# Editing an antibody Fv against a bacterial D-alanine ligase subunit

The target was bacterial D-alanine--poly(phosphoribitol) ligase subunit 2.

Target sequence: MSDELKDIVLKYVIDEYLEDDSEPITYDTPLISGGIVDSFSMVSLKRFLENKYKISIPDDQATPEAFDSVDKIAVLVKKFTKA

Starting Fv, numbered sequentially along each chain: VH: QVQLQQSDAELVKPGASVKISCKASGYDFTLYDIHWVKQKPEQGLEWIGYINPLYGTTKYNEKFKGKATLTADKSSSTAYMQLNSLTSEDSAVYFCKMEPGPYWGQGTTLTVSS VL: DIVMTQSQKFMSTSLGNRVSVTCKASQNIKNAYAWFQQKPGQSPKTLIYSLIPGLSGVPDRFTGSGSGTDFTLTINNVQSEDLAEYFCQQARSYPRTFGGGTKLEIK

The predicted pose of the binder on its target:
Amino acid sequence: MSDELKDIVLKYVIDEYLEDDSEPITYDTPLISGGIVDSFSMVSLKRFLENKYKISIPDDQATPEAFDSVDKIAVLVKKFTKA
Amino acid sequence: QVQLQQSDAELVKPGASVKISCKASGYDFTLYDIHWVKQKPEQGLEWIGYINPLYGTTKYNEKFKGKATLTADKSSSTAYMQLNSLTSEDSAVYFCKMEPGPYWGQGTTLTVSS
Amino acid sequence: DIVMTQSQKFMSTSLGNRVSVTCKASQNIKNAYAWFQQKPGQSPKTLIYSLIPGLSGVPDRFTGSGSGTDFTLTINNVQSEDLAEYFCQQARSYPRTFGGGTKLEIK
Repeated sequence: MSDELKDIVLKYVIDEYLEDDSEPITYDTPLISGGIVDSFSMVSLKRFLENKYKISIPDDQATPEAFDSVDKIAVLVKKFTKA
Repeated sequence: QVQLQQSDAELVKPGASVKISCKASGYDFTLYDIHWVKQKPEQGLEWIGYINPLYGTTKYNEKFKGKATLTADKSSSTAYMQLNSLTSEDSAVYFCKMEPGPYWGQGTTLTVSS
Repeated sequence: DIVMTQSQKFMSTSLGNRVSVTCKASQNIKNAYAWFQQKPGQSPKTLIYSLIPGLSGVPDRFTGSGSGTDFTLTINNVQSEDLAEYFCQQARSYPRTFGGGTKLEIK
């Protein structure tokens, strides 16, 4: 599993939560702490990933800390995907 | 048993400042944003801003920049909104609300009277 | 700012009926919407966040639908406790903005 997961997450964040003239973001850009993704958007992102990868992420693991970067989100998603 | 308990009504003079509190209970305070909303009698709802209690990250409606300051204290599970340089236009009911979720505070009535 | 318009300020219905409260956004907000209920003398309560099924303490007779610019709150089997004002909100961009409200009366 290459960086495809990270690119999918990054694209979703750009497409759904950033304005057209926003600064570029990277895999380590702070999403929650940086104000790009709020709690409402985090729920939307979680549901997107669950549907895309056919997984269920427990609410107690879908924390703001776990969602604070594309890198961290990829780590969380990989815990629930079968390899 | 999720509850957002706001501080009592305030009667203050123009030019003063006030700090409204919103104490959360029944859930992990750091997992959800706290939004603040203004409602004047017979008027709609107006969004002031939000705070993320885990990181302290805030965003404000441009209309309230310089008027409102949002803070949160994780140790007491309490969010605060300070309103500065009060005028009669600031007289309203102010709500805190959990987002996402159905829970709102009971409201704090602010009356600014000369 | 995105303007949210609720063109009907008042609606009247009878117990057991189905009603639809509508809301229009001034620009595409995709599916980023919410609906709130405020009963007389009370604080608001969130009924609907898009993509979150079955909020705690919200009867399943309340449903939200729509995407883009046109949104509907549907109340099935209207009960006497549904006497309230209903507000839509967009959550697509900042500042968050609310509709002007629709007061539901029950005859």

All structures and binding effects here are model predictions, and experiments might show something different.

## 1. VH aspartate 33 to isoleucine

Our calculations indicated that changing VH aspartate 33 to isoleucine strongly disfavored complex formation. In CDR-H1, Asp33 had hydrogen-bonded to both the side chain and backbone of target Ser39, despite the like charge of target Asp38 nearby. The mutant could not be placed reliably on the target, probably because a hydrocarbon side chain cannot supply those bonds.

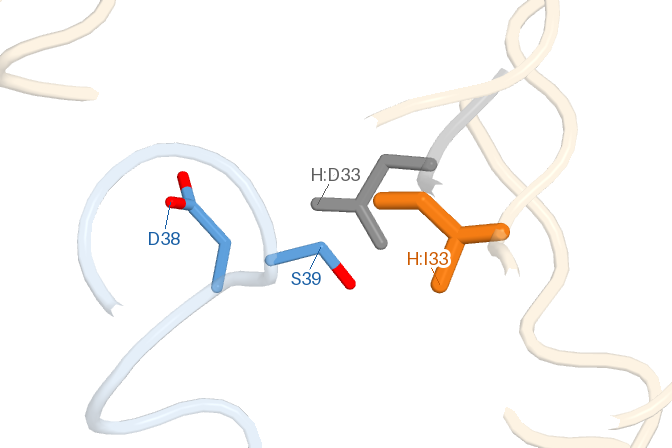
VH aspartate 33 (gray) to isoleucine (orange), with target Asp38 and Ser39 (blue). These views use one predicted model apiece and draw its polar contacts as dashes; the text counts only contacts that most of the models share.

## 2. VH aspartate 33 to glutamate

Predicted binding strength for the VH aspartate 33 to glutamate mutant was lower than for the current lead, still the starting Fv. Glu33 kept the side-chain bonds to target Ser39, but its backbone bond to that serine disappeared, while the VH Glu99 backbone gained one. Contacts with target Gly35, Phe40 and Pro64 were also lost, suggesting that the longer acid disturbed the fit.

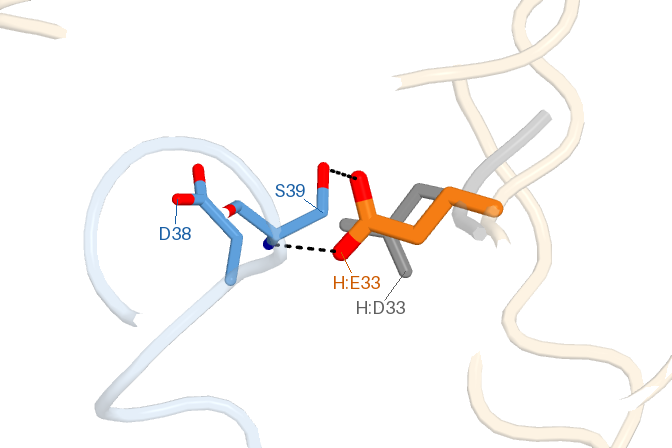
VH aspartate 33 to glutamate, with target Asp38 and Ser39.

## 3. VH asparagine 52 to leucine

The VH asparagine 52 to leucine edit was expected to leave the Fv about as able to bind. Asn52, in CDR-H2, had grazed target Ile32, and leucine only brushed Ile32 and Pro64. VH Leu31 shifted from target Thr63 to Pro64, while VH Tyr55 lost target Pro64 and Asp68. The added hydrophobicity apparently brought no net gain.

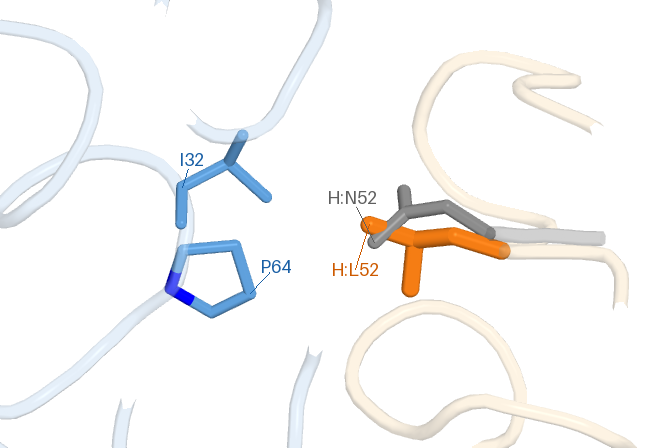
VH asparagine 52 to leucine, with target Ile32 and Pro64.

## 4. VL arginine 92 to tryptophan

The calculations suggested that changing VL arginine 92 to tryptophan disfavored the complex. Arg92, in CDR-L3, had hydrogen-bonded to the backbone of target Glu16, which tryptophan hardly reached. A flexible, positive donor probably suited this acidic stretch better than a rigid ring.

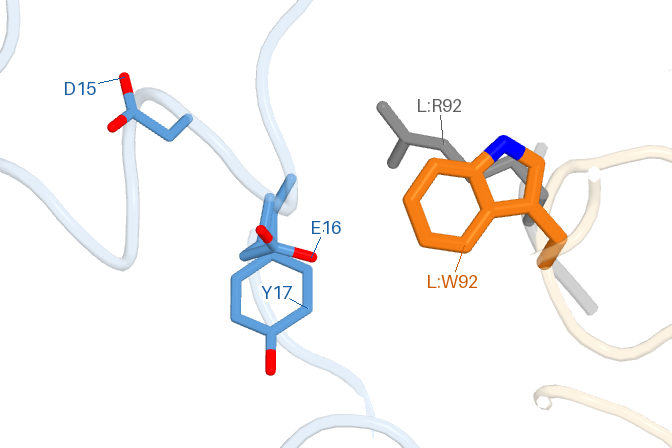
VL arginine 92 to tryptophan, with target Asp15, Glu16 and Tyr17.

## 5. VL proline 53 to tyrosine

Modelled binding for the VL proline 53 to tyrosine mutant seemed level with the current lead. Tyrosine turned a glancing contact between CDR-L2 and target Arg47 into firmer packing. Aromatic rings can pair well with arginine, but this contact brought no evident benefit.

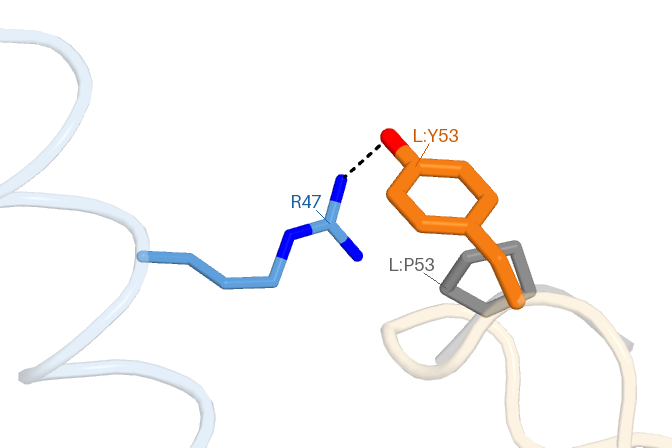
VL proline 53 to tyrosine, with target Arg47.

## 6. VL tyrosine 49 to asparagine

Changing VL tyrosine 49 to asparagine was predicted to leave the Fv roughly as able to bind. The framework tyrosine had rested against target Phe40, whereas asparagine made only faint contact. The ring appeared dispensable, perhaps because VL Ala91 and VH Glu99 also flanked Phe40.

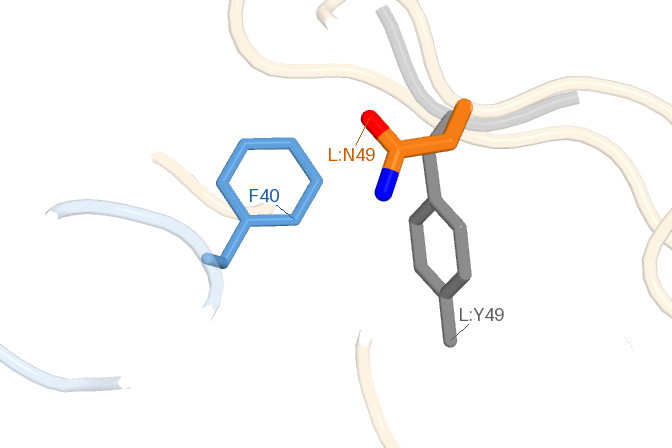
VL tyrosine 49 to asparagine, with target Phe40.

## 7. VH glutamate 99 to aspartate

Our calculations indicated that changing VH glutamate 99 to aspartate was neutral toward complex formation. Glu99, in CDR-H3, had lain against target Phe40 and near the negative charge of target Asp38. The shorter acid avoided that charge but only skimmed target Ser39 and Phe40, and VH Lys59 lost its packing against target Gly35. Reduced repulsion and reduced packing may have cancelled.

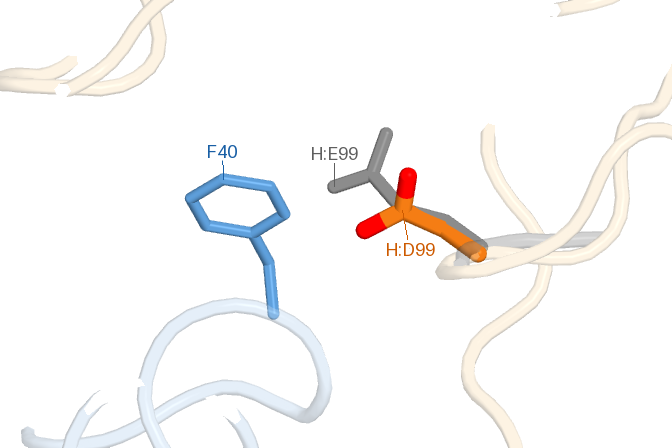
VH glutamate 99 to aspartate, with target Phe40.

## 8. VL serine 50 to glycine

Computed binding strength for the VL serine 50 to glycine mutant matched the current lead. A marginal contact with target Phe40 vanished, and CDR-L2 traded other contacts: VL Ile52 met target Phe40 and VL Pro53 met target Arg47, while VL Leu51 left target Ser44. The serine hydroxyl seemed to contribute little.

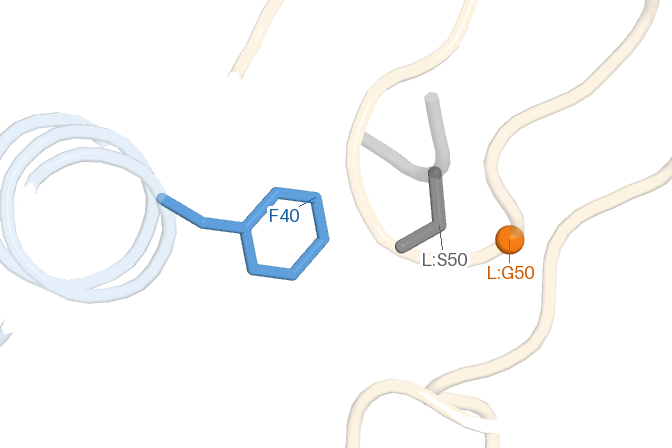
VL serine 50 to glycine, with target Phe40.

## 9. VH tyrosine 55 to valine

The VH tyrosine 55 to valine edit was expected to leave the Fv much less able to bind. From CDR-H2, Tyr55 had spanned target Ile32, Ser33, Pro64 and Asp68. No trustworthy binding arrangement emerged with valine, which was probably too short to bridge that surface.

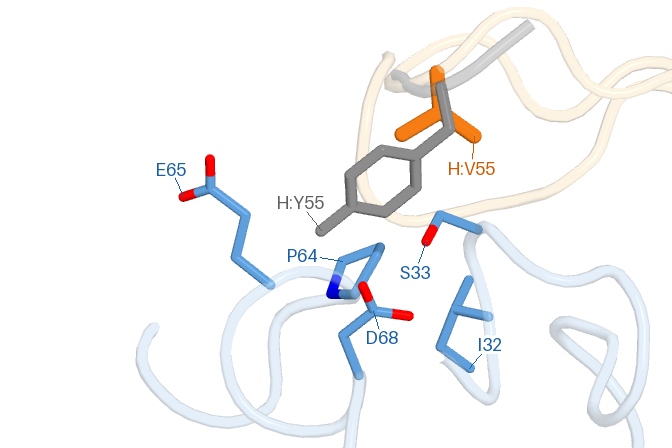
VH tyrosine 55 to valine, with target Ile32, Ser33, Pro64, Glu65 and Asp68.

## 10. VH proline 100 to valine

The calculations showed that changing VH proline 100 to valine favored complex formation, and this mutant became the current lead. Valine actually touched target Ser39 and Val43 more lightly than proline had. However, VH Tyr32 gained target Met42, VH Glu99 gained target Ser39, and VL Ala32 gained target Phe40, although VH Thr57 and Lys59 lost contacts at target Ser33 and Gly35. Removing proline's backbone constraint from CDR-H3 may have let the Fv settle better against the target's helix.

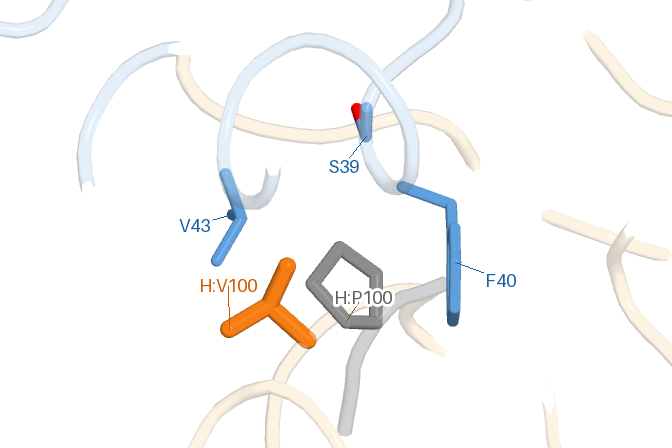
VH proline 100 to valine, with target Ser39, Phe40 and Val43.

## 11. VH tyrosine 55 to histidine

Predicted binding for the VH tyrosine 55 to histidine mutant fell far below that of the current lead. Histidine retained target Ser33 and Pro64 but lost Ile32 and Asp68. New contacts from VH Lys59 to target Gly35 and VH Val100 to target Val43 did not compensate. A smaller, more polar ring was apparently insufficient.

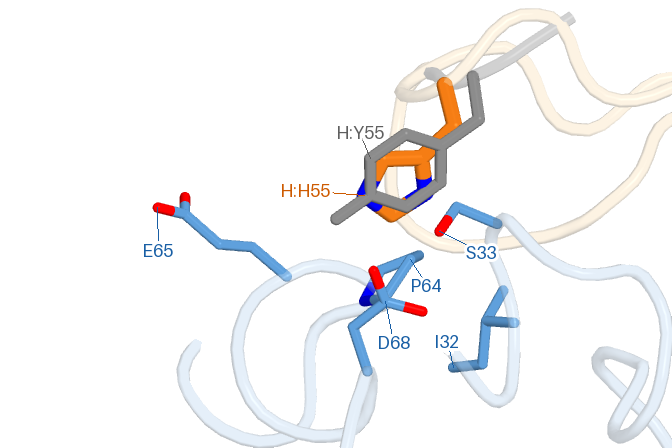
VH tyrosine 55 to histidine, with target Ile32, Ser33, Pro64, Glu65 and Asp68.

## 12. VH tyrosine 50 to serine

Changing VH tyrosine 50 to serine was predicted to leave the Fv better able to bind, and the edit joined Val100 in the current lead. Tyr50, in CDR-H2, had pressed against target Asp38, while serine made no lasting contact. VH Tyr55 also lost target Pro64, and VH Thr57 lost a hydrogen bond to the target Ser33 backbone. These losses did not explain the gain, though the ring may have crowded the charged Asp38.

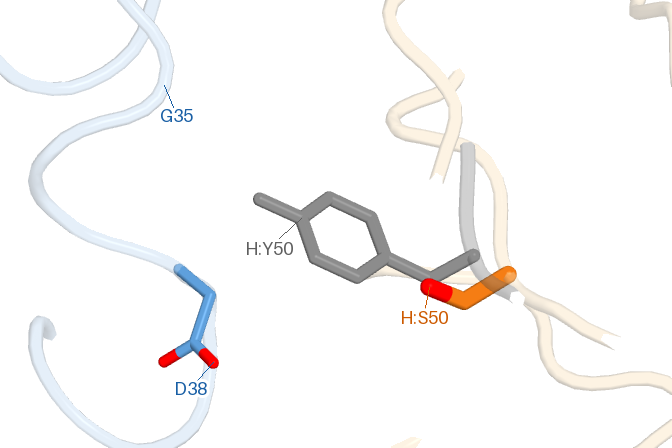
VH tyrosine 50 to serine, with target Gly35 and Asp38.

## 13. VL alanine 32 to serine

Our calculations indicated that changing VL alanine 32 to serine neither favored nor disfavored the complex. Both residues sat against target Phe40 from CDR-L1, and VH Lys59 regained its hydrogen bond to the target Gly35 backbone. The position seemed to accept a small side chain with or without a hydroxyl.

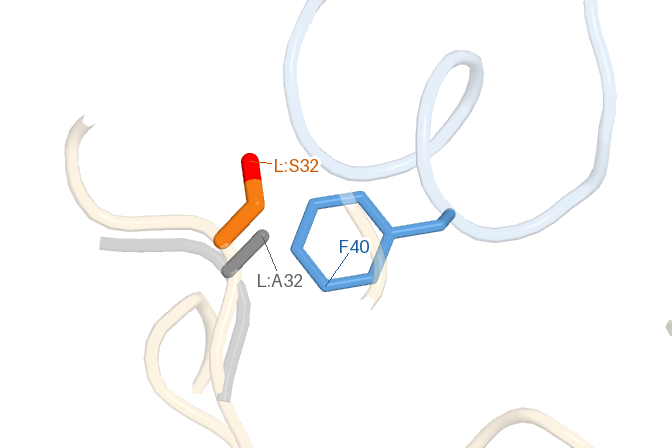
VL alanine 32 to serine, with target Phe40.

## 14. VL leucine 51 to methionine

Modelled binding strength for the VL leucine 51 to methionine mutant was level with the current lead. Either CDR-L2 residue covered target Phe40, Val43 and Ser44 and hydrogen-bonded through its backbone to target Arg47. Similar size and hydrophobicity probably made them interchangeable, and small gains elsewhere, at target Gly35 and Asp38, made no evident difference.

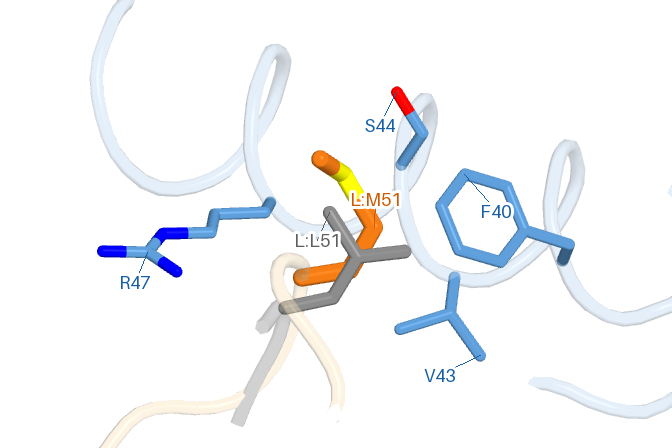
VL leucine 51 to methionine, with target Phe40, Val43, Ser44 and Arg47.

## 15. VH tyrosine 55 to isoleucine

The VH tyrosine 55 to isoleucine edit was expected to leave the Fv far less able to bind. In the current lead, tyrosine contacted target Ile32 and Ser33, but isoleucine held only Ser33. Together with valine and histidine, this suggested that neither hydrophobicity nor aromaticity alone could replace tyrosine's size and reach.

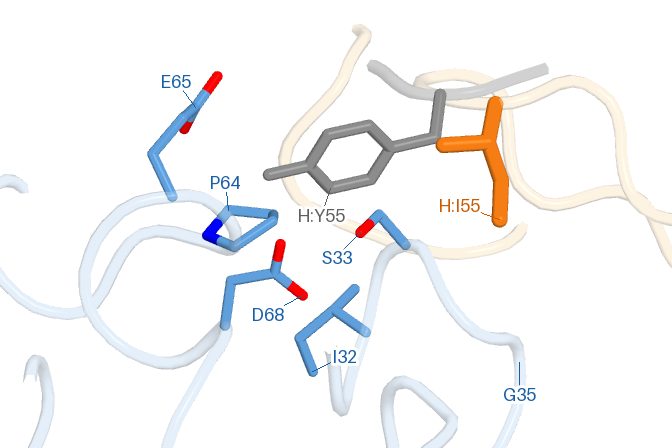
VH tyrosine 55 to isoleucine, with target Ile32, Ser33, Gly35, Pro64, Glu65 and Asp68.

## 16. VH threonine 57 to valine

The calculations indicated that changing VH threonine 57 to valine favored the complex, so the edit joined Ser50 and Val100 in the current lead. Thr57, in CDR-H2, had by now only grazed target Ser33, whereas valine fitted against it. VH Tyr55 recovered target Pro64 and VH Lys59 bonded to the target Gly35 backbone, although VH Asp33 again lay near target Asp38. Swapping a hydroxyl that no longer bonded to the target for a methyl group plausibly seated the loop better.

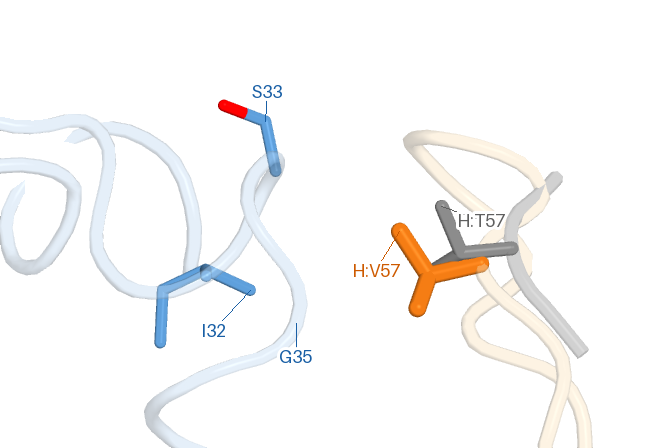
VH threonine 57 to valine, with target Ile32, Ser33 and Gly35.

## 17. VH asparagine 52 to glutamine

Computed binding for the VH asparagine 52 to glutamine mutant was about equal to the current lead. The longer amide sat more firmly against target Ile32 and Pro64, but VH Leu54 lost Pro64. As with leucine at this position, new contact seemed to come at a neighbor's expense.

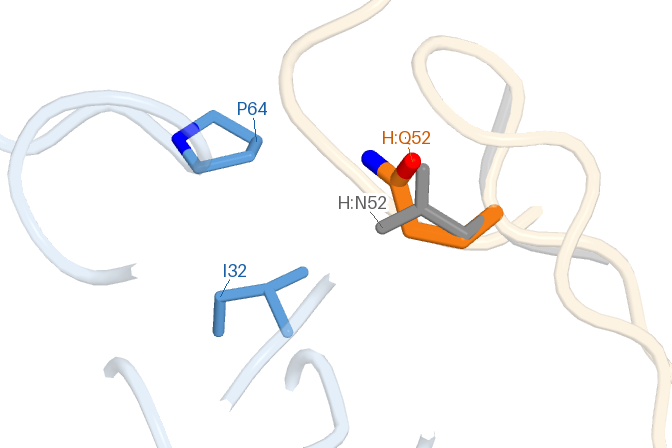
VH asparagine 52 to glutamine, with target Ile32 and Pro64.

## The final design and what the target wants

The best design carried VH tyrosine 50 to serine, threonine 57 to valine and proline 100 to valine, with VL unchanged. Its predicted binding was far better than that of the starting Fv, and its interface was modelled with confidence.

Final Fv: VH: QVQLQQSDAELVKPGASVKISCKASGYDFTLYDIHWVKQKPEQGLEWIGSINPLYGVTKYNEKFKGKATLTADKSSSTAYMQLNSLTSEDSAVYFCKMEVGPYWGQGTTLTVSS VL: DIVMTQSQKFMSTSLGNRVSVTCKASQNIKNAYAWFQQKPGQSPKTLIYSLIPGLSGVPDRFTGSGSGTDFTLTINNVQSEDLAEYFCQQARSYPRTFGGGTKLEIK

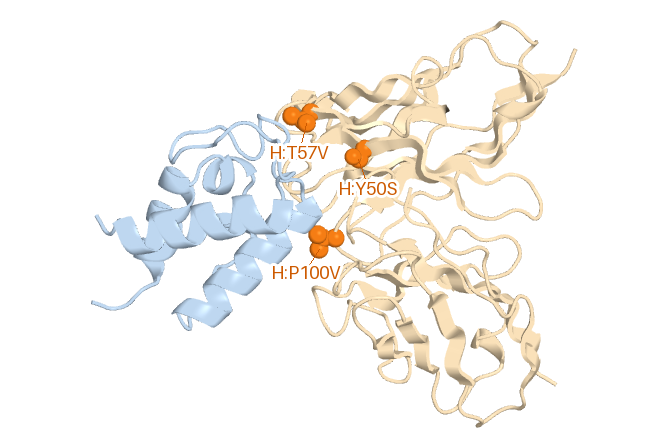
The final complex, with the target pale blue, the binder pale orange and side chains that differ from the start as orange spheres.

The predictions favored a short hydrogen-bonding acid at VH Asp33 for target Ser39, and a large aromatic at VH Tyr55 across target Ile32, Ser33, Pro64 and Asp68. At VL Arg92, they preferred a flexible, positive donor for the target Glu16 backbone. Salt bridges from VL Lys30 to target Glu16 and VL Arg96 to target Asp38 also matched the acidic surface, though neither was probed by an edit.

Around these anchors, the predictions favored modest side chains: serine at VH 50 near target Asp38, valine at VH 57 against target Ser33, and valine in place of proline at VH 100. Target Phe40 was flanked by VL Ala32, Tyr49, Leu51 and Ala91 and by VH Glu99, a rim that tolerated each substitution tried.

The edits to avoid, by these predictions, were lengthening VH Asp33 or making it hydrophobic, shrinking VH Tyr55, and putting a bulky ring at VL 92. Added contact at VH 52 or VL 53 brought no predicted gain by itself.